Interviewer: An arginine sits beside a leucine in one loop of our target, a copper-binding protein from Comamonadaceae, putting a charge next to a greasy patch.

The target sequence is: MKTGLPSRWAMVMLSMTLVACGESPLPNTTSVSAPTVQALKDAPVMSIALQEVVDTYVLGGTRTDLQRETMTAKLIGSVVVWRFKVYDIAKEDGRYRVVSDLMNGSQPEAVGKLTVVAFVTPNDEQDIQTLLKLTTGSEITVRGKVDGITLRTAIVLSPAELIH

The starting minibinder, 89 residues long, is: NNNDEDGYQKALSEEQLKQAKDELIKDAISQLKKEDGNIDDVEDIEKQLDEQFDEIFEKAKKAPKGYDAEIKVTLKNGTIYTFKTPFLR

Predicted structure:
């Protein structure tokens, strides 16, 4: 992985850790991870609808490569607040990987579906208990930074946090 | 479109599969070029992707709601790029 499998997701996760590490005046401070999540709370929220993003990337739809490039330029690095149904949750490296249910394109030509993959960092024990109780079909709202769109099938939010 | 999510996904026609695969391959190559500006063996990469997407589409025909897909591309210099996505067609 880090030694020869440069996944965009793995590389981005490492970059976020390194960026937070540069903010401390002391070499051993532990502020590295917390500022990343705190930055979500303070960031302006892009008000783009999740369905509009889905329609831009679904396979077989009517959008053009230029339209996707334009959307990607707006999305990557932006903070969004999206509500979706949960398909699955798994604990990964101190975070929770939340995968949304499938989202269909609104155009009849669309062949594929998209999902959201949100890497949620709980803010407190209440968030952890909420995540543990969620089941397939539960609706949640997350605030997250758009990290990428993978193979026109998944929209990745990392970091992300629950909104109650 | 695809309302039958409790059983097998709706089977795609040969034409739909080709369209989806061509779009996926194009996107994967575009992303690889952003990661490595020196991608120069596109034909080999397309062949690797074509074979792996064929396997994924066959699995998707039988998956009730999908599965996590992993696609690996090996460059001539030995570098391996991995794409991971929940492929929920």
């Amino acid at each position: 992985m880090k030694t020869g499998l440069p996944s965009r997701w793995a590389m981005v996760m490492l970059s976020m850790t390194l960026v937070a590490c540069g903010e401390s005046p002391l070499p051993n401070t532990t502020s590295v991870s917390a500022p990343t999540v705190q930055a979500l709370k303070d960031a302006p929220v892009m008000s783009i609808a999740l369905q509009e993003v889905v329609d831009t990337y679904v396979l077989g739809g009517t959008r053009t490569d230029l339209q996707r490039e334009t959307m990607t330029a707006k999305l990557i690095g932006s903070v969004v607040v999206w509500r979706f149904k949960v398909y699955d949750i798994a604990k990964e490296d101190g975070r929770y990987r939340v995968v949304s249910d499938l989202m269909n394109g609104s155009q009849p030509e669309a062949v594929g579906k998209l999902t959201v993959v949100a890497f949620v960092t709980p803010n407190d024990e209440q968030d952890i208990q909420t995540l543990l109780k969620l089941t397939t079909g539960s609706e949640i709202t997350v605030r997250g930074k758009v990290d990428g769109i993978t193979l026109r099938t998944a929209i990745v939010l990392s970091p992300a946090e629950l909104i109650h | 479109n695809n309302n039958d999510e409790d059983g097998y996904q709706k089977a795609l026609s040969e034409e739909q599969l080709k369209q989806a695969k061509d779009e996926l391959i194009k996107d994967a190559i575009s992303q690889l070029k952003k990661e490595d500006g020196n991608i120069d063996d596109v034909e080999d990469i397309e062949k690797q992707l074509d074979e792996q997407f064929d396997e994924i589409f066959e699995k998707a025909k039988k998956a009730p709601k999908g599965y996590d897909a992993e696609i690996k591309v090996t460059l001539k210099n030995g570098t391996i790029y991995t794409f991971k996505t929940p492929f929920l067609r």

How do they meet?

Designer: The binder's first helix lies against that pair, target Arg152 and Leu151, and against target Leu59, while its two strands reach the target's strands. All structures and binding outcomes here are computed rather than measured, and may be mistaken.

Interviewer: The first mutant combines D4N, A20I and A28V. Binder Asp4 has no lasting contact, Ala20 grazes target Leu59 and Val111, and Ala28 grazes target Leu151. Is it affinity-enhancing, affinity-reducing or neutral?

Designer: Affinity-reducing, by prediction, so the starting design stays. Ile20 rests more fully against target Leu59 and Val111, the other two add nothing, and the binder moves. These contacts don't explain the decline.

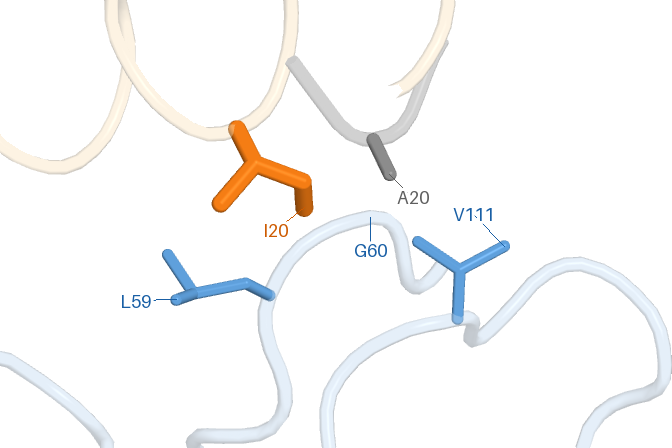
A20I beside target Leu59, Gly60 and Val111, with the old side chain gray, the new one orange and target residues blue. Throughout, dashed lines are the polar contacts of just the one model drawn; the description keeps to bonds found in a majority of the models.

Interviewer: D4N, Q9M and G66Y change two loop residues and a first-strand glycine, none in steady touch with the target. Is this predicted to be an improvement?

Designer: Yes, an improvement, and all three carry forward. Tyr66 lies against target Tyr87 and Asp88 and hydrogen-bonds to the latter. As the binder resettles, its Tyr8 engages target Leu102, Val111 and Lys113, while its Leu12 leaves Val111. A ring offering surface where glycine has none plausibly helps, though its effect isn't isolated.

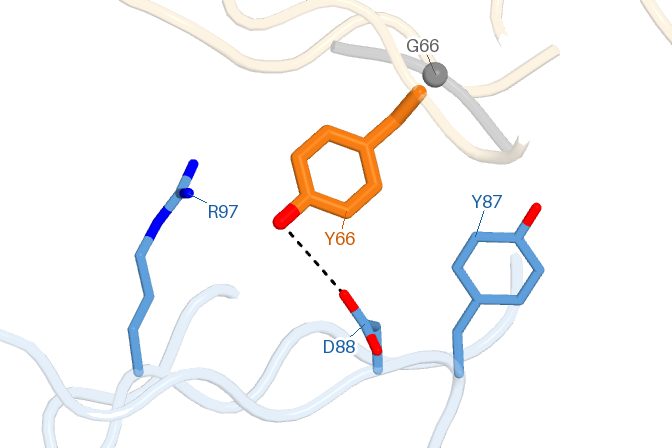
G66Y near target Tyr87, Asp88 and Arg97, with the old binder laid onto the new pose.

Interviewer: Binder Lys65 touches target Tyr87 and forms a salt bridge with target Asp88, while binder Asp68 pairs with target Arg97. K65E with D68N would impair recognition. True?

Designer: True, predicted recognition is badly impaired. Glu65 still touches target Tyr87 but loses a backbone hydrogen bond to it, and Asn68 only skims target Arg97. Reversing one charge and neutralizing the other removes both salt bridges, a likely cause.

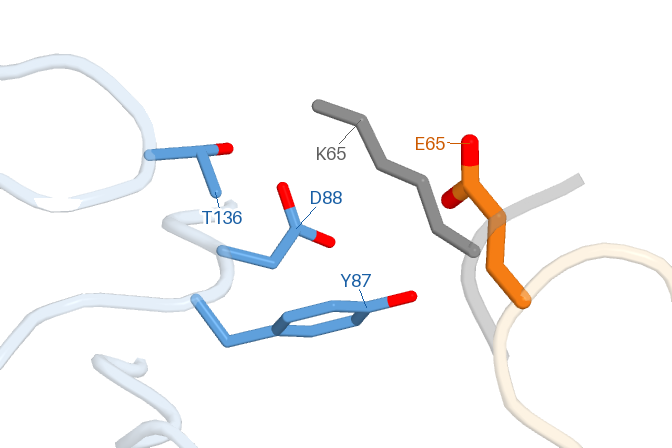
K65E with target Tyr87, Asp88 and Thr136.

Interviewer: K65L, P86L and L88Y replace that lysine and two second-strand residues: Pro86, against target Val117, and Leu88, among target Tyr87, Val99, Leu102 and Thr115. Where does this mutant stand?

Designer: About level with the best design so far in predicted binding, and it isn't kept. Leu65 loses the salt bridge but retains the packing and backbone bond. Leu86 meets target Thr115, and Tyr88 adds hydrogen bonds to that threonine and the backbone of target Ser100. The gains may offset the lost charge pair.

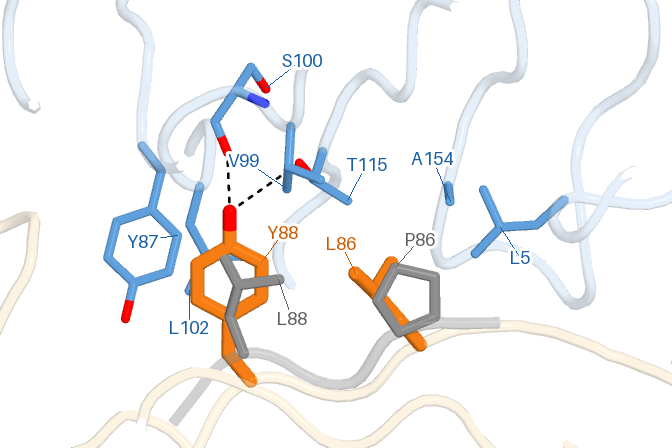
L88Y and P86L among target Tyr87, Val99, Ser100, Leu102 and Thr115.

Interviewer: Binder Glu23 touches target Leu59, bonds to the backbone of target Gly60 and pairs with target Arg152. Binder Lys84 brushes target Thr17 and Thr150. If I drop the mutant with E23Q and K84H, do I miss a better binder?

Designer: No, drop it; predicted binding declines sharply. Gln23 keeps only target Leu59, and His84 meets target Ala10. Glutamine has glutamate's shape without its charge, so the lost polar contacts may be responsible, though the histidine could contribute.

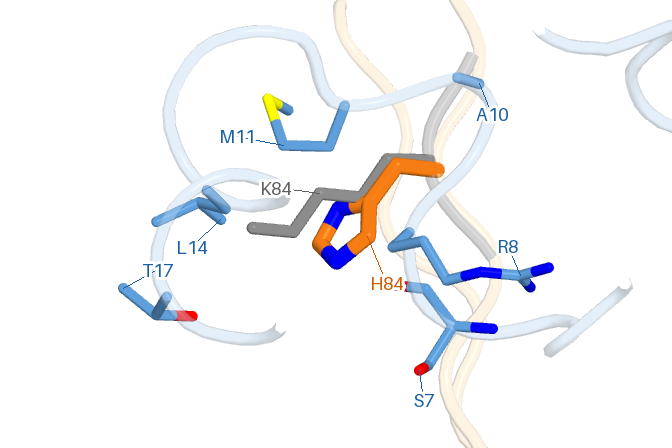
K84H near target Arg8, Ala10, Leu14 and Thr17.

Interviewer: Binder Ala63 has no regular partner, Tyr66 contacts target Tyr87 and Asp88, and Phe83 leans on target Leu18 and Leu151. True or false: A63S, Y66S and F83L together would boost affinity.

Designer: False; computed affinity stays about level, and none is adopted. Ser63 remains free, Ser66 trades target Asp88 for a backbone hydrogen bond to target Tyr87, and Leu83 reaches target Arg8, Trp9 and Leu151. Fresh contacts in the altered pose may compensate for the missing rings.

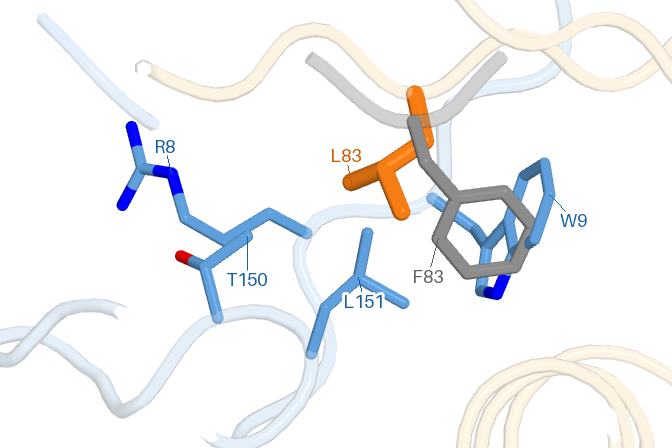
F83L by target Arg8, Trp9, Thr150 and Leu151, with the old binder laid onto the new pose.

Interviewer: Binder Ala28, Gln31 and Ile80 just reach target Leu151, Met13 and Ala20, respectively. How would you classify A28Y, Q31I and I80F together?

Designer: Strongly affinity-reducing, as modelled. The mutant can't be placed reliably on the target, so its contacts are unknown. Two added aromatic rings might crowd the interface or disturb the fold, but that is conjecture.

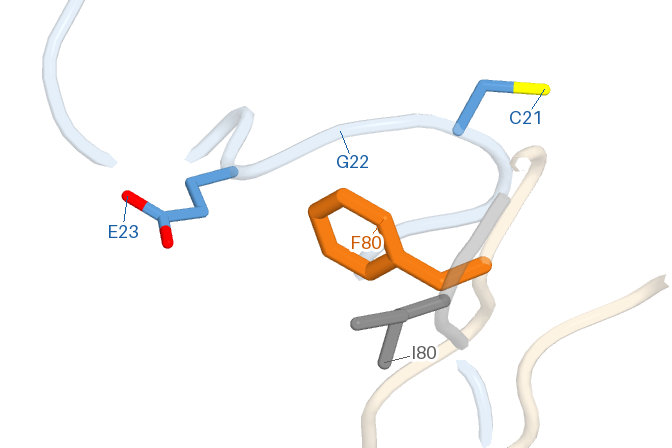
I80F with target Cys21, Gly22 and Glu23.

Interviewer: E23F and K84R replace the glutamate paired with target Arg152 and the lysine brushing target Thr150. Is that predicted to improve on the best design so far?

Designer: No, a step backward. Phe23 covers target Leu59 and Gly60, while Arg84 scarcely reaches target Ala10 and Thr150. A phenyl ring can't supply glutamate's polar bonds, which may matter, and binder Lys26 also loses its salt bridge to target Asp65.

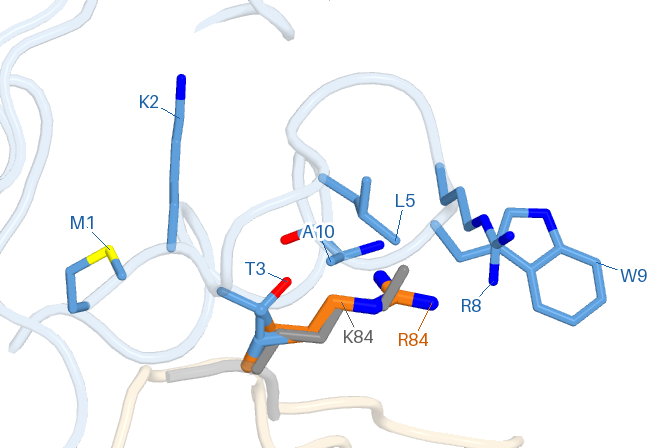
K84R near target Leu5, Arg8, Trp9 and Ala10.

Interviewer: E23D and P86R alter that same glutamate and the proline against target Val117. Suppose I say they would impair recognition. True?

Designer: True, and severely, in the prediction. No trustworthy arrangement of the complex emerges. Aspartate may be too short, and a charged arginine may suit the valine surface poorly, but there are no contacts to confirm either idea.

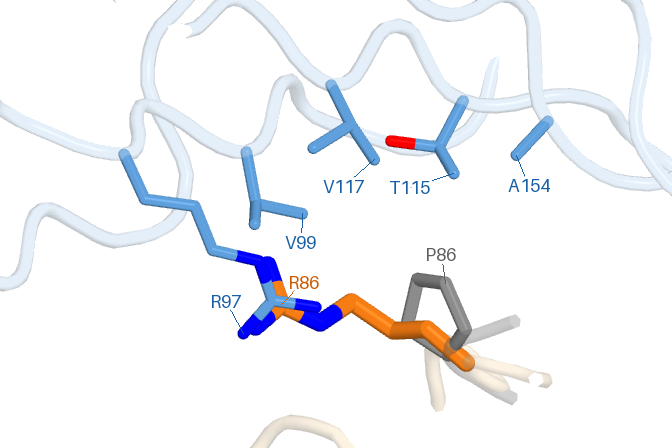
P86R near target Arg97, Val99 and Val117, with the mutant laid onto the earlier design's pose.

Interviewer: Now E23D comes with N1Y. Besides Glu23's hold on target Leu59, Gly60 and Arg152, this involves Asn1, which lightly touches target Asn104 and Lys113. Where does it stand?

Designer: Far behind the best design so far in predicted binding. Tyr1 finds no stable partner, and Asp23 hardly reaches the glutamate's three neighbors. Aspartate keeps the charge but is one carbon shorter, suggesting that reach matters, although N1Y could share the blame.

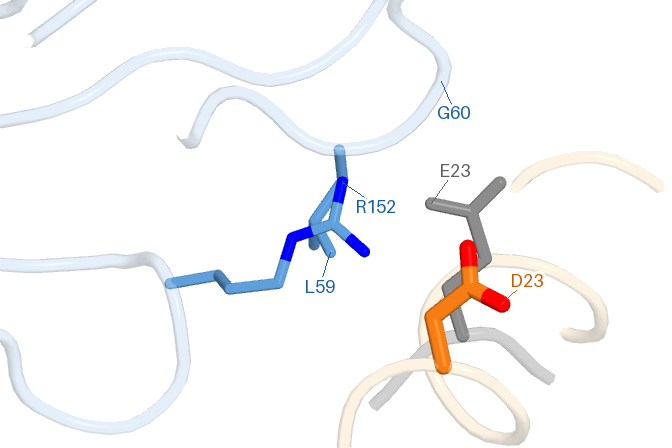
E23D with target Leu59, Gly60 and Arg152.

Interviewer: Binder Leu24 sits against target Leu59 and Leu151, and Asp68 pairs with target Arg97. Would skipping L24V with D68L mean missing a better binder?

Designer: No, skip it; binding is expected to decline. Val24 still touches both leucines, but Leu68 loses touch with the target, and binder Tyr66 loses its hydrogen bond to target Asp88. The missing salt bridge is a likely cost.

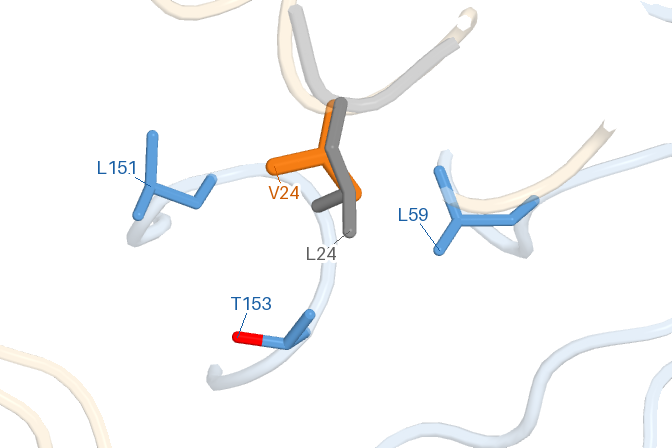
L24V beside target Leu59, Leu151 and Thr153.

Interviewer: In the binder's first helix, Gln16 rests on target Val111, and Ala20 grazes target Leu59 and Val111. True or false: Q16K with A20I would raise affinity.

Designer: True, predicted affinity goes up, and both carry forward. Lys16 keeps target Val111, while Ile20 fits against both hydrophobic residues. Better filling of that patch probably helps, yet A20I is also in the first mutant, so its companions and background seem to matter.

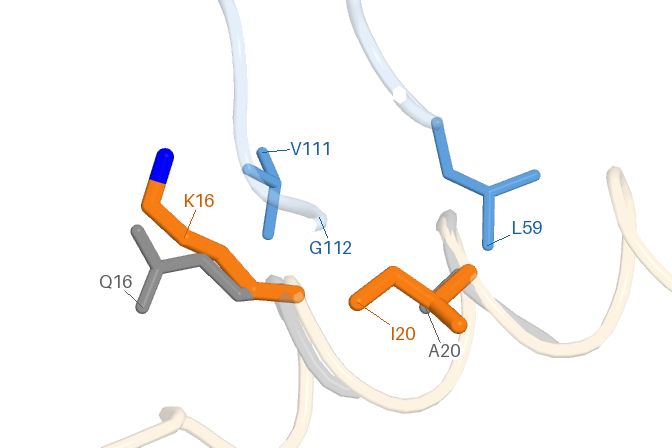
A20I and Q16K with target Leu59, Val111 and Gly112.

Interviewer: D68A and F83L replace the aspartate paired with target Arg97 and the phenylalanine on target Leu151. Enhancing, reducing or neutral?

Designer: Reducing, for computed affinity. Leu83 spreads across target Arg8, Trp9, Thr150 and Leu151, but Ala68 holds nothing. Several hydrogen bonds vanish elsewhere, and binder Lys26 approaches the like-charged target Arg68. The extra packing apparently can't repay these costs.

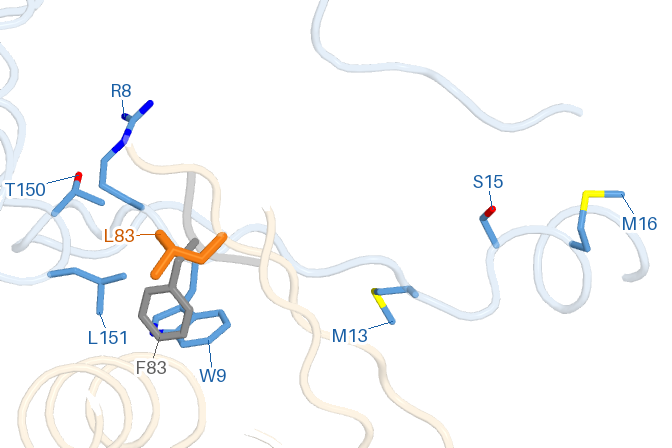
F83L among target Arg8, Trp9, Met13, Thr150 and Leu151.

Interviewer: A28V and P86I change the alanine at the edge of target Leu151 and the proline on target Val117. Is an improvement predicted?

Designer: Yes, and both are kept. Val28 remains peripheral, while Ile86 spans target Val99 and Val117. A branched hydrophobic residue suits both a strand and those valines, which may explain the gain. The binder also repositions: its Lys34 pairs with target Glu69 and its Thr85 bonds to the backbone of target Thr150, while its Glu23 gives up both the salt bridge and the hydrogen bond.

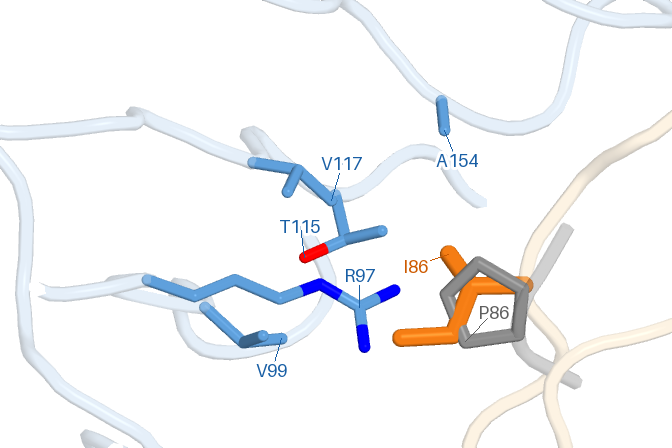
P86I with target Arg97, Val99, Thr115, Val117 and Ala154.

Interviewer: Binder Asn4 has no steady partner, Ile20 now rests on target Val111, and Tyr66 on target Asp88. N4I, I20G and Y66S would impair recognition. True?

Designer: True, modelled recognition suffers greatly. Ile4 stays unengaged, Gly20 and Ser66 make only glancing contact, and binder Tyr8 leaves target Leu102 and Lys113. Shrinking two side chains likely loosens the fit, and glycine may weaken the helix. An earlier mutant tolerates Y66S, so serine alone can't be assumed responsible.

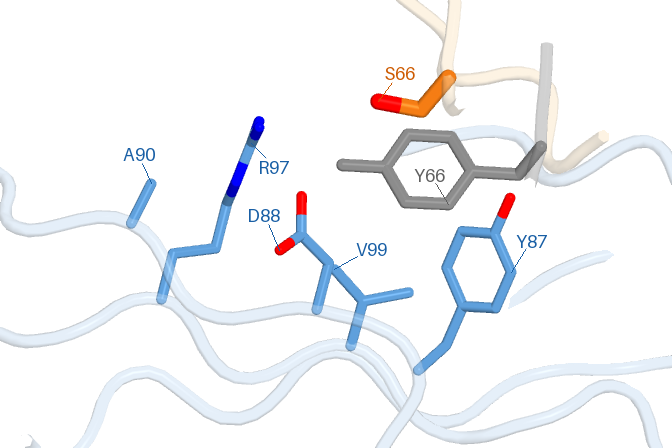
Y66S near target Tyr87, Asp88, Ala90, Arg97 and Val99.

Interviewer: Which design is best overall?

Designer: The one carrying D4N, Q9M, Q16K, A20I, A28V, G66Y and P86I, predicted to bind far better than the start. It includes all three substitutions that fare worse together in the first mutant.

Its sequence is: NNNNEDGYMKALSEEKLKQIKDELIKDVISQLKKEDGNIDDVEDIEKQLDEQFDEIFEKAKKAPKYYDAEIKVTLKNGTIYTFKTIFLR

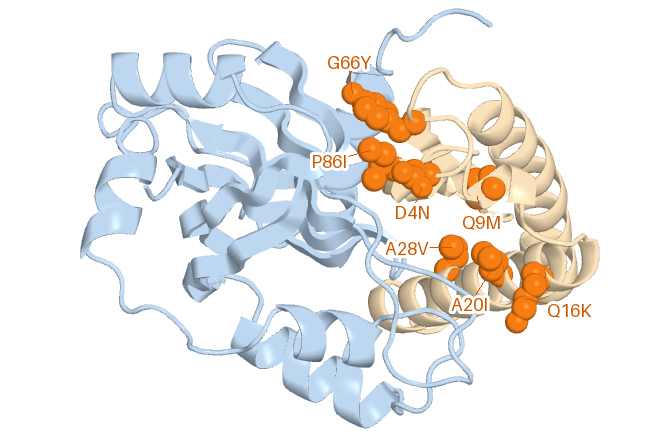
The final complex, with the target pale blue, the binder pale orange and side chains that differ from the start as orange spheres.

Interviewer: So what does this target want from a binder?

Designer: The predictions favor hydrophobic coverage supported by matched charges, though no substitution is tested alone. They favor isoleucine at binder position 20 against target Val111, another at 86 across target Val99 and Val117, and tyrosine at 66 beside target Asp88. Binder Tyr8, Leu24, Phe83 and Leu88 supply further packing, and Thr85 hydrogen-bonds to target Thr150 and Thr153. Binder Asp68, Lys65 and Lys34 pair with target Arg97, Asp88 and Glu69, respectively.

The predictions also favor keeping Asp68 and Glu23, since every mutant replacing either falls behind. Glu23's salt bridge is absent from the final model, however, so that bond can't be its whole role. They argue against the combinations that put an acid at binder position 65, arginine at 86, glycine at 20, or aromatic rings at 28 and 80.